Interviewer: The target is a cytidine deaminase from Natronorubrum: MNETELLEAARDVQSDAHVPYSEYRVGAALETADGEVFVGCNLENANYSNSLHAEEVAVAEAVKNGHRDFARLAVSSGRRDGVTPCGMCRQTLAEFCDDDLLVICDEGEDEDPMEYTLGGLLPNTITEEMLE

The starting minibinder is: GPRDYDLSNPDDAQELVDFLDELVFRFMMPEDAAMLIYFLRRAVATGDVEALRRNLQEMADGVSDPLLQRYVYEILAQN

Structure prediction before any mutation:
Amino acid sequence: MNETELLEAARDVQSDAHVPYSEYRVGAALETADGEVFVGCNLENANYSNSLHAEEVAVAEAVKNGHRDFARLAVSSGRRDGVTPCGMCRQTLAEFCDDDLLVICDEGEDEDPMEYTLGGLLPNTITEEMLE
Amino acid sequence: GPRDYDLSNPDDAQELVDFLDELVFRFMMPEDAAMLIYFLRRAVATGDVEALRRNLQEMADGVSDPLLQRYVYEILAQN
């Protein structure tokens, strides 16, 4: 599956999200080392600490089907400028994925995606000017 | 700044949540940011100041950025 097809899979699975609270849909497409693709979408819970992230759902499906080696992850979410996977999701994915996992973040159909490695993800830093 | 918000004042509470809504999507997983903002807005809409404080406390306790953490703790300390 090429990069565009992987991004489209992430975009498409958003429609399956269970988001009755925020209405903020996220989709993920996880490619295995042998080219299989597993998708996930976010599942909101009224007790929001029990909500599941799209990435976790995709990993869970792949692992349940016997896969342990992963090459790429595409993530697509609602349109907000600067929305990227944060370093905090790195801890969740690091249990199952190597630091060289390619993470491809959808910036919209009219923009090139942003690309990271899992090991290279860092949270954005807040400045005092942002908090003025 | 953090001293400008009286959480028992609905206009101040709304202004704070609008500000955080513009900010947190840059620094949190979008799924987590979206849920946080939902509960903050619900607390403001229902006038539930304790829920507002609780959600801000949970945000501050979980955020790793020390400047944002101190900013929200200062708001809580004044309210």
């Amino acid at each position: 599956m090429n990069e565009t097809e992987l991004l489209e899979a992430a975009r498409d699975v958003q429609s399956d999200a269970h988001v009755p609270y925020s209405e903020y849909r996220v989709g993920a497409a996880l490619e295995t080392a042998d080219g299989e693709v597993f998708v996930g979408c976010n599942l909101e819970n009224a007790n929001y600490s029990n909500s599941l992230h799209a990435e976790e759902v995709a990993v869970a499906e792949a692992v349940k089907n016997g896969h342990r080696d992963f090459a790429r992850l595409a993530v697509s979410s609602g349109r907000r400028d600067g929305v990227t996977p944060c370093g905090m999701c790195r801890q969740t994915l690091a249990e199952f994925c190597d630091d060289d996992l390619l993470v491809i973040c959808d910036e919209g159909e009219d923009e090139d995606p942003m690309e990271y490695t899992l090991g290279g993800l860092l949270p954005n830093t807040i400045t005092e000017e942002m908090l003025e | 700044g953090p001293r400008d918000y009286d959480l028992s004042n609905p206009d101040d509470a709304q202004e704070l949540v609008d500000f955080l809504d513009e900010l947190v999507f840059r620094f949190m997983m979008p799924e987590d940011a979206a849920m946080l903002i939902y509960f903050l807005r619900r607390a403001v809409a229902t006038g539930d100041v304790e829920a507002l404080r609780r959600n801000l406390q949970e945000m501050a306790d979980g955020v790793s950025d020390p400047l944002l953490q101190r900013y929200v703790y200062e708001i809580l300390a004044q309210n």

How does it sit?

Designer: The binder's second helix lies along target Tyr21, Tyr24 and Tyr48, with binder Glu31 and Asp32 against target His53. Its first and fourth helices meet the target stretch from Asn124 to Leu131. All structures and outcomes here are computed, not measured. Each mutant is compared with the baseline, the best design so far.

Interviewer: p.Met35Leu/p.Leu67Met: keep or toss?

Designer: Keep; predicted binding improves, making this the baseline. Binder Leu35 retains methionine's contacts with target Tyr21, Glu44 and Tyr48, while Met67 in the fourth helix additionally reaches target Leu131. A less flexible side chain at 35 or a longer reach at 67 could be responsible.

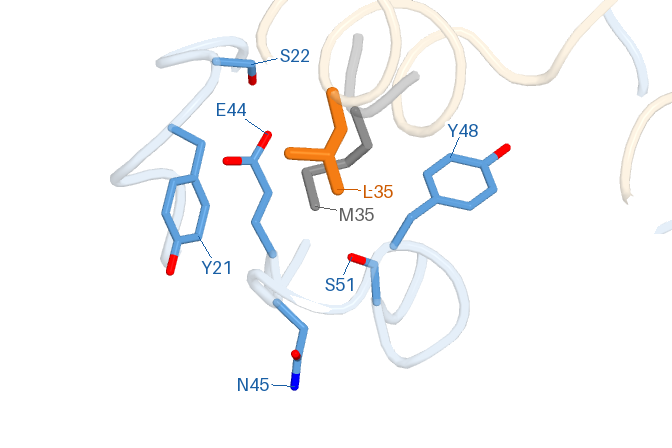
Binder p.Met35Leu near target Tyr21, Glu44 and Tyr48, with the old side chain gray, the new orange and target residues blue. The close-ups each come from a single predicted structure, whose polar contacts are dashed; only those that persist from model to model count as bonds in the text.

Interviewer: Does p.Asp4Pro/p.Val63Ile make the binder stick better?

Designer: Yes, in the prediction, and both join the baseline. Neither loop position touches the target steadily, before or after, so contacts don't explain the gain.

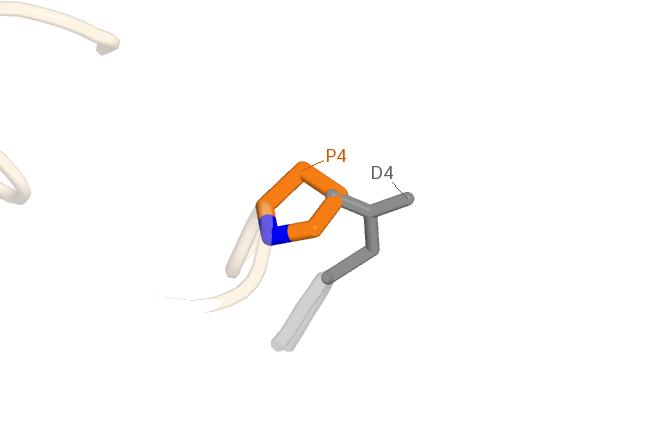
Binder p.Asp4Pro, with no target residue close enough to draw.

Interviewer: Would p.Tyr38Leu/p.Glu58Lys hurt its grip?

Designer: Yes, modelled binding weakens sharply. Binder Leu38 still meets target Tyr21 and adds Ser22, and Lys58 in the third helix stays against target Tyr48. Losing the aromatic ring or reversing the charge may matter.

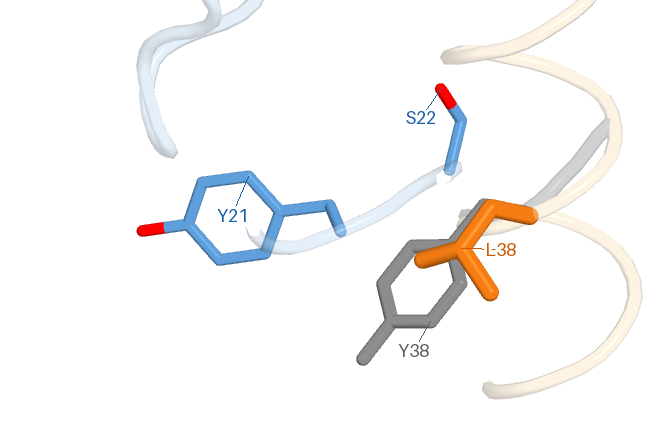
Binder p.Tyr38Leu beside target Tyr21 and Ser22.

Interviewer: With p.Phe27Val/p.Glu31Thr, is the complex more or less stable?

Designer: Much less stable, as predicted. Binder Val27 in the first helix loses target Thr125 and Met130. Thr31 gives up glutamate's contact with target His53 and its hydrogen bond to the Ala54 backbone. Both side chains seem too short.

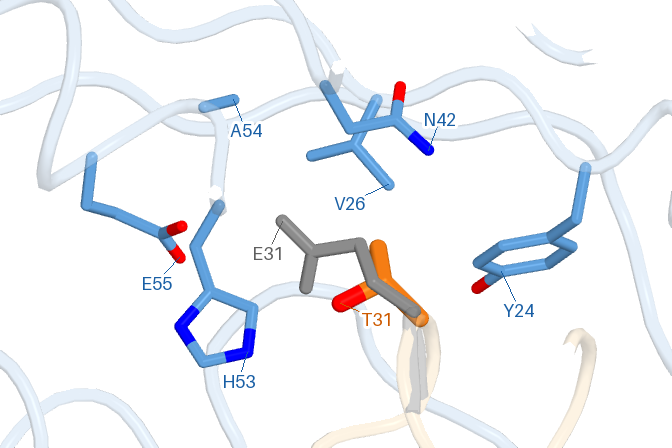
Binder p.Glu31Thr among target Val26, Asn42, His53 and Ala54.

Interviewer: Keep or toss p.Asp21Glu/p.Val44Ile/p.Gly62Asp?

Designer: Keep; computed binding improves, and all three enter the baseline. Binder Asp62 in the third helix gains a hydrogen bond to target Tyr48, which glycine could not make with a side chain. That may outweigh binder Glu21 losing aspartate's salt bridge and backbone hydrogen bond to target Arg80. Binder position 44 remains off the interface.

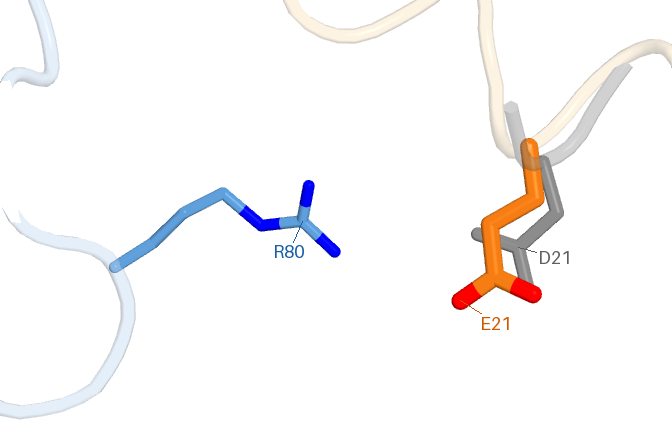
Binder p.Asp21Glu near target Arg80.

Interviewer: Does p.Glu21Leu/p.Arg42Asp tighten binding?

Designer: No, predicted binding is far worse, and the binder sits differently. Binder Glu21 only grazes target Arg80, and binder Arg42 only grazes target Tyr21; their replacements make no steady contact. Such small losses hardly explain the shift.

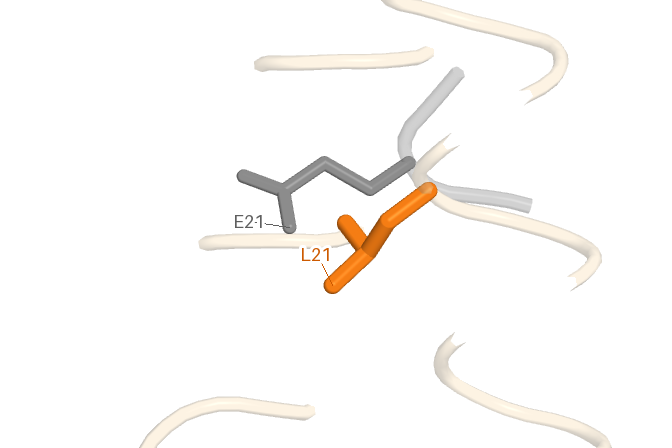
Binder p.Glu21Leu, with the old binder laid onto the new pose and no target residue close enough to draw.

Interviewer: Would p.Leu35Met/p.Phe39Ile/p.Tyr71Phe loosen the hold?

Designer: Yes, greatly, in the model, which finds no reliable placement. In the baseline, binder Phe39 rests against target Tyr21, Ala46 and Tyr48, next to Leu35, while binder Tyr71 covers target Leu131. Isoleucine may fill the ring's space poorly, but the three effects can't be separated.

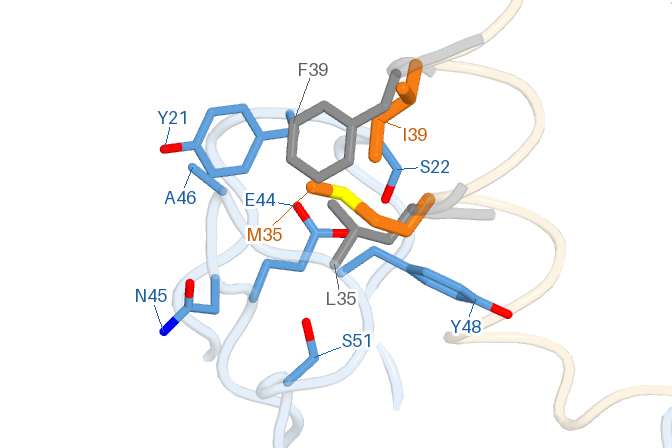
Binder p.Leu35Met/p.Phe39Ile with target Tyr21, Glu44, Ala46 and Tyr48.

Interviewer: What does p.Arg26Leu/p.Met29Phe do to the complex's stability?

Designer: It lowers predicted stability. Binder Leu26 keeps the backbone hydrogen bond to target Asn124. Phe29, in the loop before the second helix, adds target Cys89 to His53 and Met88, but binder Leu23 loses target Ile126. A rigid ring may fit less comfortably than methionine.

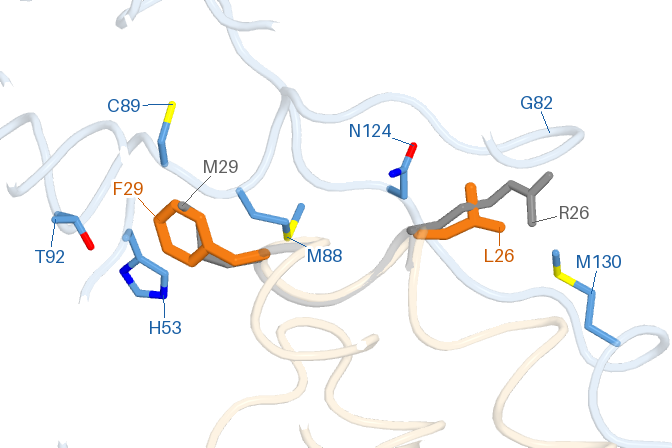
Binder p.Arg26Leu/p.Met29Phe near target His53, Met88, Cys89 and Asn124.

Interviewer: p.Asp32Arg/p.Tyr38Gln: keep or toss?

Designer: Toss; predicted binding falls steeply, with no dependable pose. Baseline Asp32 hydrogen-bonds to target His53 and touches Tyr48, where a long, positive arginine plausibly fits badly. Glutamine also removes the binder ring lying against target Tyr21 and Ser22.

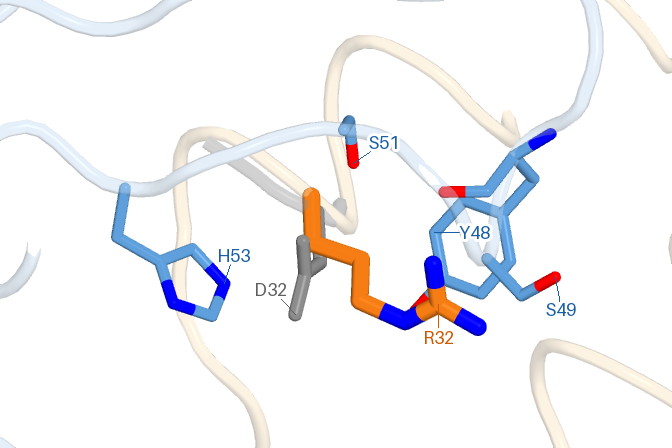
Binder p.Asp32Arg, laid onto the earlier pose, near target Tyr48 and His53.

Interviewer: Does p.Ala34Gly/p.Leu36Val/p.Ser64Thr help it stick?

Designer: No, expected binding is much worse, and the binder's position becomes uncertain. The original residues touch target Tyr24, Tyr48 and Met88, respectively. Glycine and valine both favor helices less than the residues they replace, so the second helix may suffer.

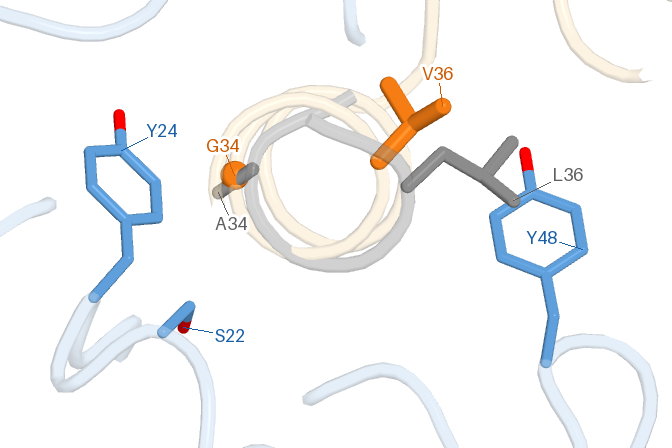
Binder p.Ala34Gly/p.Leu36Val with target Ser22, Tyr24 and Tyr48.

Interviewer: Would p.Leu35Tyr/p.Phe39Leu weaken the grip?

Designer: Yes, considerably, by prediction. Binder Tyr35 adds hydrogen bonds to the target backbone at Asn45 and Ala46, but Leu39 keeps only target Tyr48, and binder Arg26 loses its bond to target Asn124. The new bonds apparently cannot offset the lost packing.

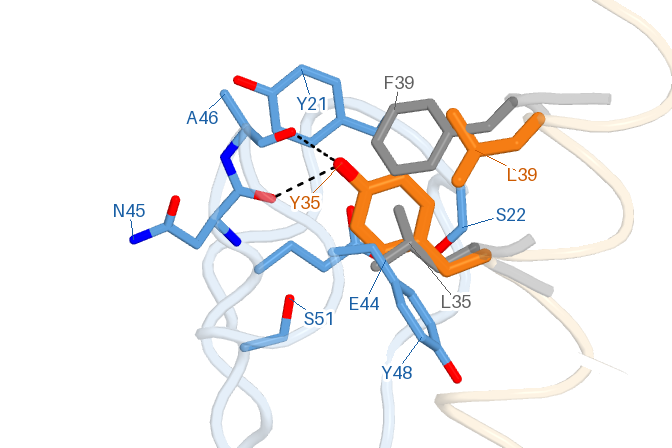
Binder p.Leu35Tyr/p.Phe39Leu among target Tyr21, Asn45, Ala46 and Tyr48.

Interviewer: More or less stable with p.Asp32Leu/p.Leu35Trp/p.Phe39Tyr?

Designer: Far less stable in the computation, with no trustworthy arrangement. Leucine's side chain cannot replace binder Asp32's hydrogen bond to target His53, and two larger side chains may crowd the surface around target Tyr21 and Tyr48.

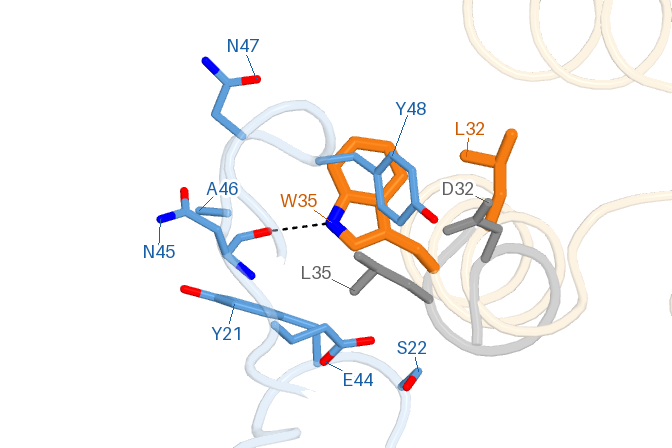
Binder p.Asp32Leu/p.Leu35Trp near target Tyr21, Glu44 and Tyr48.

Interviewer: Is p.Asp32Glu/p.Phe39Val one to keep or toss?

Designer: Toss; modelled binding drops heavily. Binder Glu32 preserves the charge yet loses target His53, suggesting that length matters here. Val39 only brushes target Ala46 and Tyr48. Binder Asp62's hydrogen bond also goes, although others form nearby.

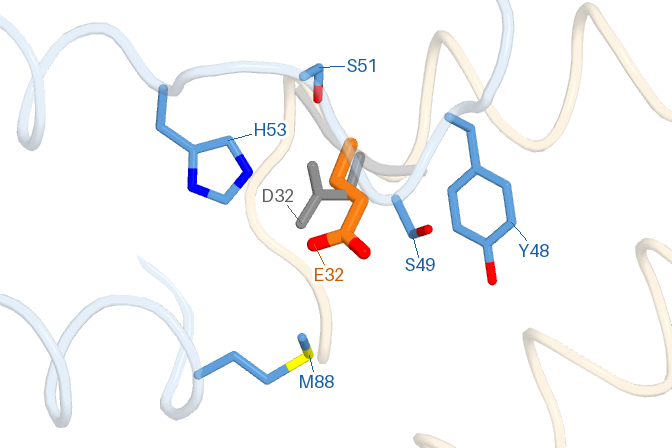
Binder p.Asp32Glu beside target Tyr48 and His53.

Interviewer: Does p.Phe27Tyr/p.Pro30Tyr improve binding?

Designer: No, it is predicted to be much worse. Binder Tyr27 loses target Thr125, and Tyr30, at the start of the second helix, trades target Tyr24 for Val26 while keeping Val83. Compact proline may suit that spot better.

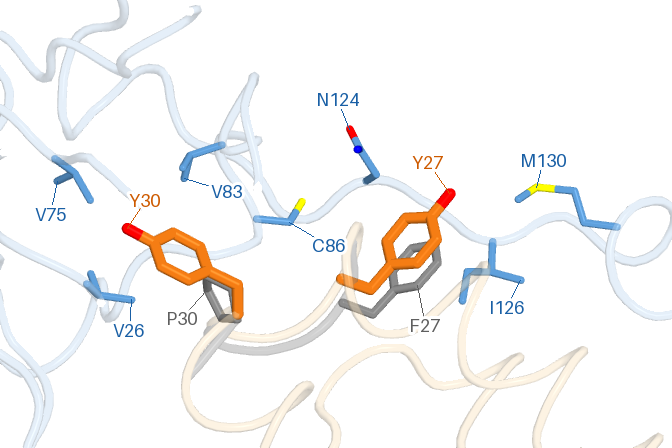
Binder p.Phe27Tyr/p.Pro30Tyr with target Val26, Val83, Asn124 and Ile126.

Interviewer: Would p.Gly1Ser/p.Glu31Ala/p.Leu35Phe cost any grip?

Designer: Yes, a great deal, the model predicts. Binder position 1 stays clear of the target. Ala31 loses target His53 and the Ala54 hydrogen bond, as threonine does. Phe35 spreads onto target Asn45 and Ala46, while binder Phe39 loses Ala46.

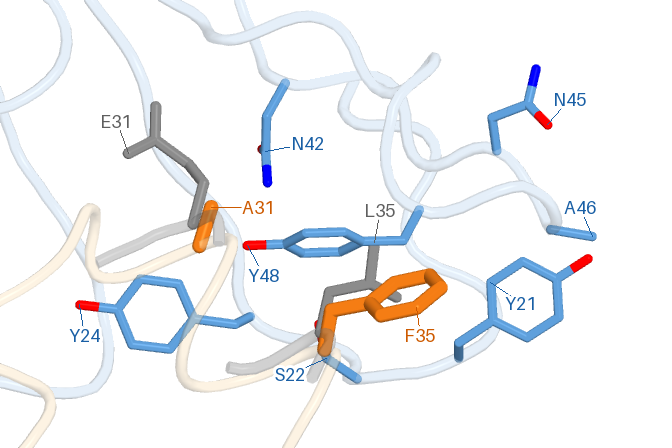
Binder p.Glu31Ala/p.Leu35Phe near target Tyr24, Asn42, Ala46 and Tyr48.

Interviewer: How stable is the complex with p.Met29Phe/p.Leu35Phe?

Designer: Much less stable, in the prediction. Binder Phe29 again adds target Cys89, and Phe35 again takes target Ala46 from binder Phe39. The drop exceeds that of the earlier Phe29 mutant, hinting at crowding at 35, though neither substitution is tested alone.

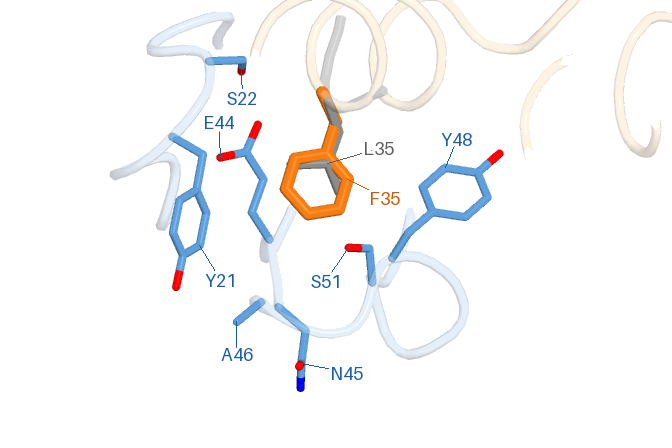
Binder p.Leu35Phe among target Tyr21, Asn45, Ala46 and Tyr48.

Interviewer: p.Glu21Asp/p.Arg26Tyr/p.Phe39Tyr: keep or toss?

Designer: Toss; computed binding is far worse. Binder Asp21 regains the salt bridge to target Arg80, and Tyr26 keeps the backbone bond to target Asn124. Tyr39 hydrogen-bonds to the target's Asn45 and Ala46 backbone but leaves Tyr48, possibly the more valuable contact.

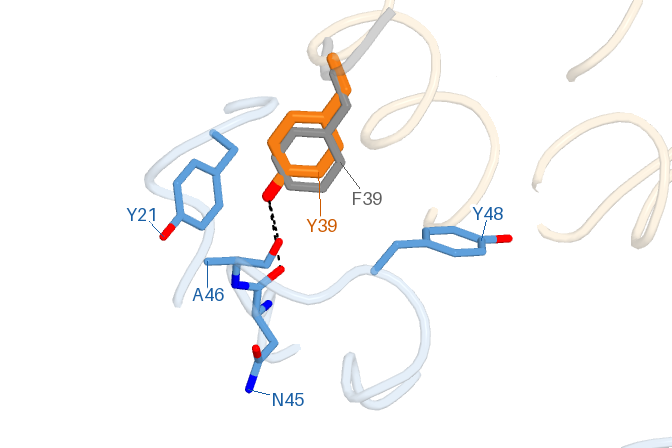
Binder p.Phe39Tyr with target Tyr21, Asn45, Ala46 and Tyr48.

Interviewer: Does p.Leu36Phe/p.Leu68Ile give a firmer hold?

Designer: No, the predicted hold is far weaker. Binder Phe36 still meets target Tyr48, and Ile68 still meets target Ile126. However, Ile126 loses binder Leu23 and its backbone hydrogen bond with binder Asp65, so the changed shapes may disturb neighboring residues.

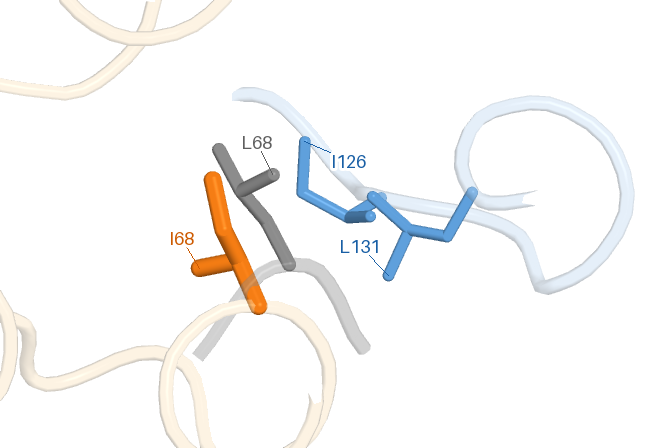
Binder p.Leu68Ile near target Ile126 and Leu131.

Interviewer: Would p.Met28Thr/p.Met29His hurt binding?

Designer: Yes, modelled binding weakens. Binder Thr28 loses methionine's faint contacts with target Tyr48 and Met88. His29 hydrogen-bonds to target His53 and Glu55 but leaves Met88. Burying a polar ring may cost more than those bonds repay.

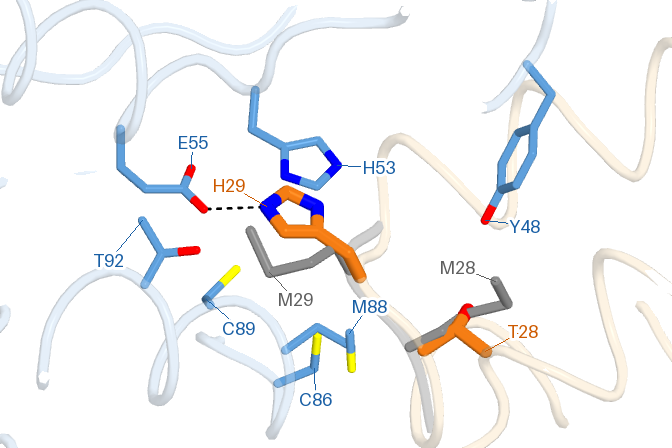
Binder p.Met28Thr/p.Met29His near target His53, Glu55, Met88 and Cys89.

Interviewer: Which design comes out best overall?

Designer: The one carrying p.Asp4Pro/p.Asp21Glu/p.Met35Leu/p.Val44Ile/p.Gly62Asp/p.Val63Ile/p.Leu67Met. Its interface is confidently modelled, and its predicted binding is far better than the start's.

Its sequence is: GPRPYDLSNPDDAQELVDFLEELVFRFMMPEDAALLIYFLRRAIATGDVEALRRNLQEMADDISDPMLQRYVYEILAQN

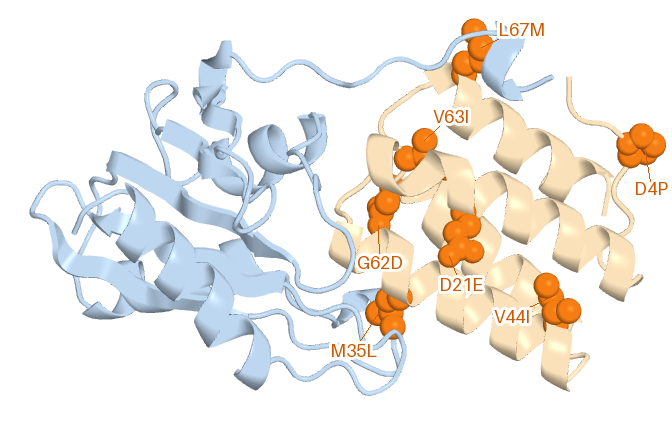
The final complex, with the target pale blue, the binder pale orange and side chains differing from the start as orange spheres.

Interviewer: What does this target want from a binder?

Designer: Substitutions come in groups, so single-position preferences are inferences. Around target Tyr21 and Tyr48, the predictions favor leucine at binder 35 and 36, aromatic Tyr38 and Phe39, and Asp62 as a hydrogen-bond partner. Near target His53, they favor flexible Met29, Glu31 long enough to reach the Ala54 backbone, and short, acidic Asp32, with compact Pro30 and Ala34 against target Tyr24. Along target Asn124 to Leu131, they favor hydrophobic packing from binder Phe27, Met67, Leu68 and Tyr71, plus Asp65's hydrogen bond.

They argue against rings at binder 29 or 35, shortening 31, replacing Asp32 or Phe39, and giving up snug packing merely to add hydrogen bonds.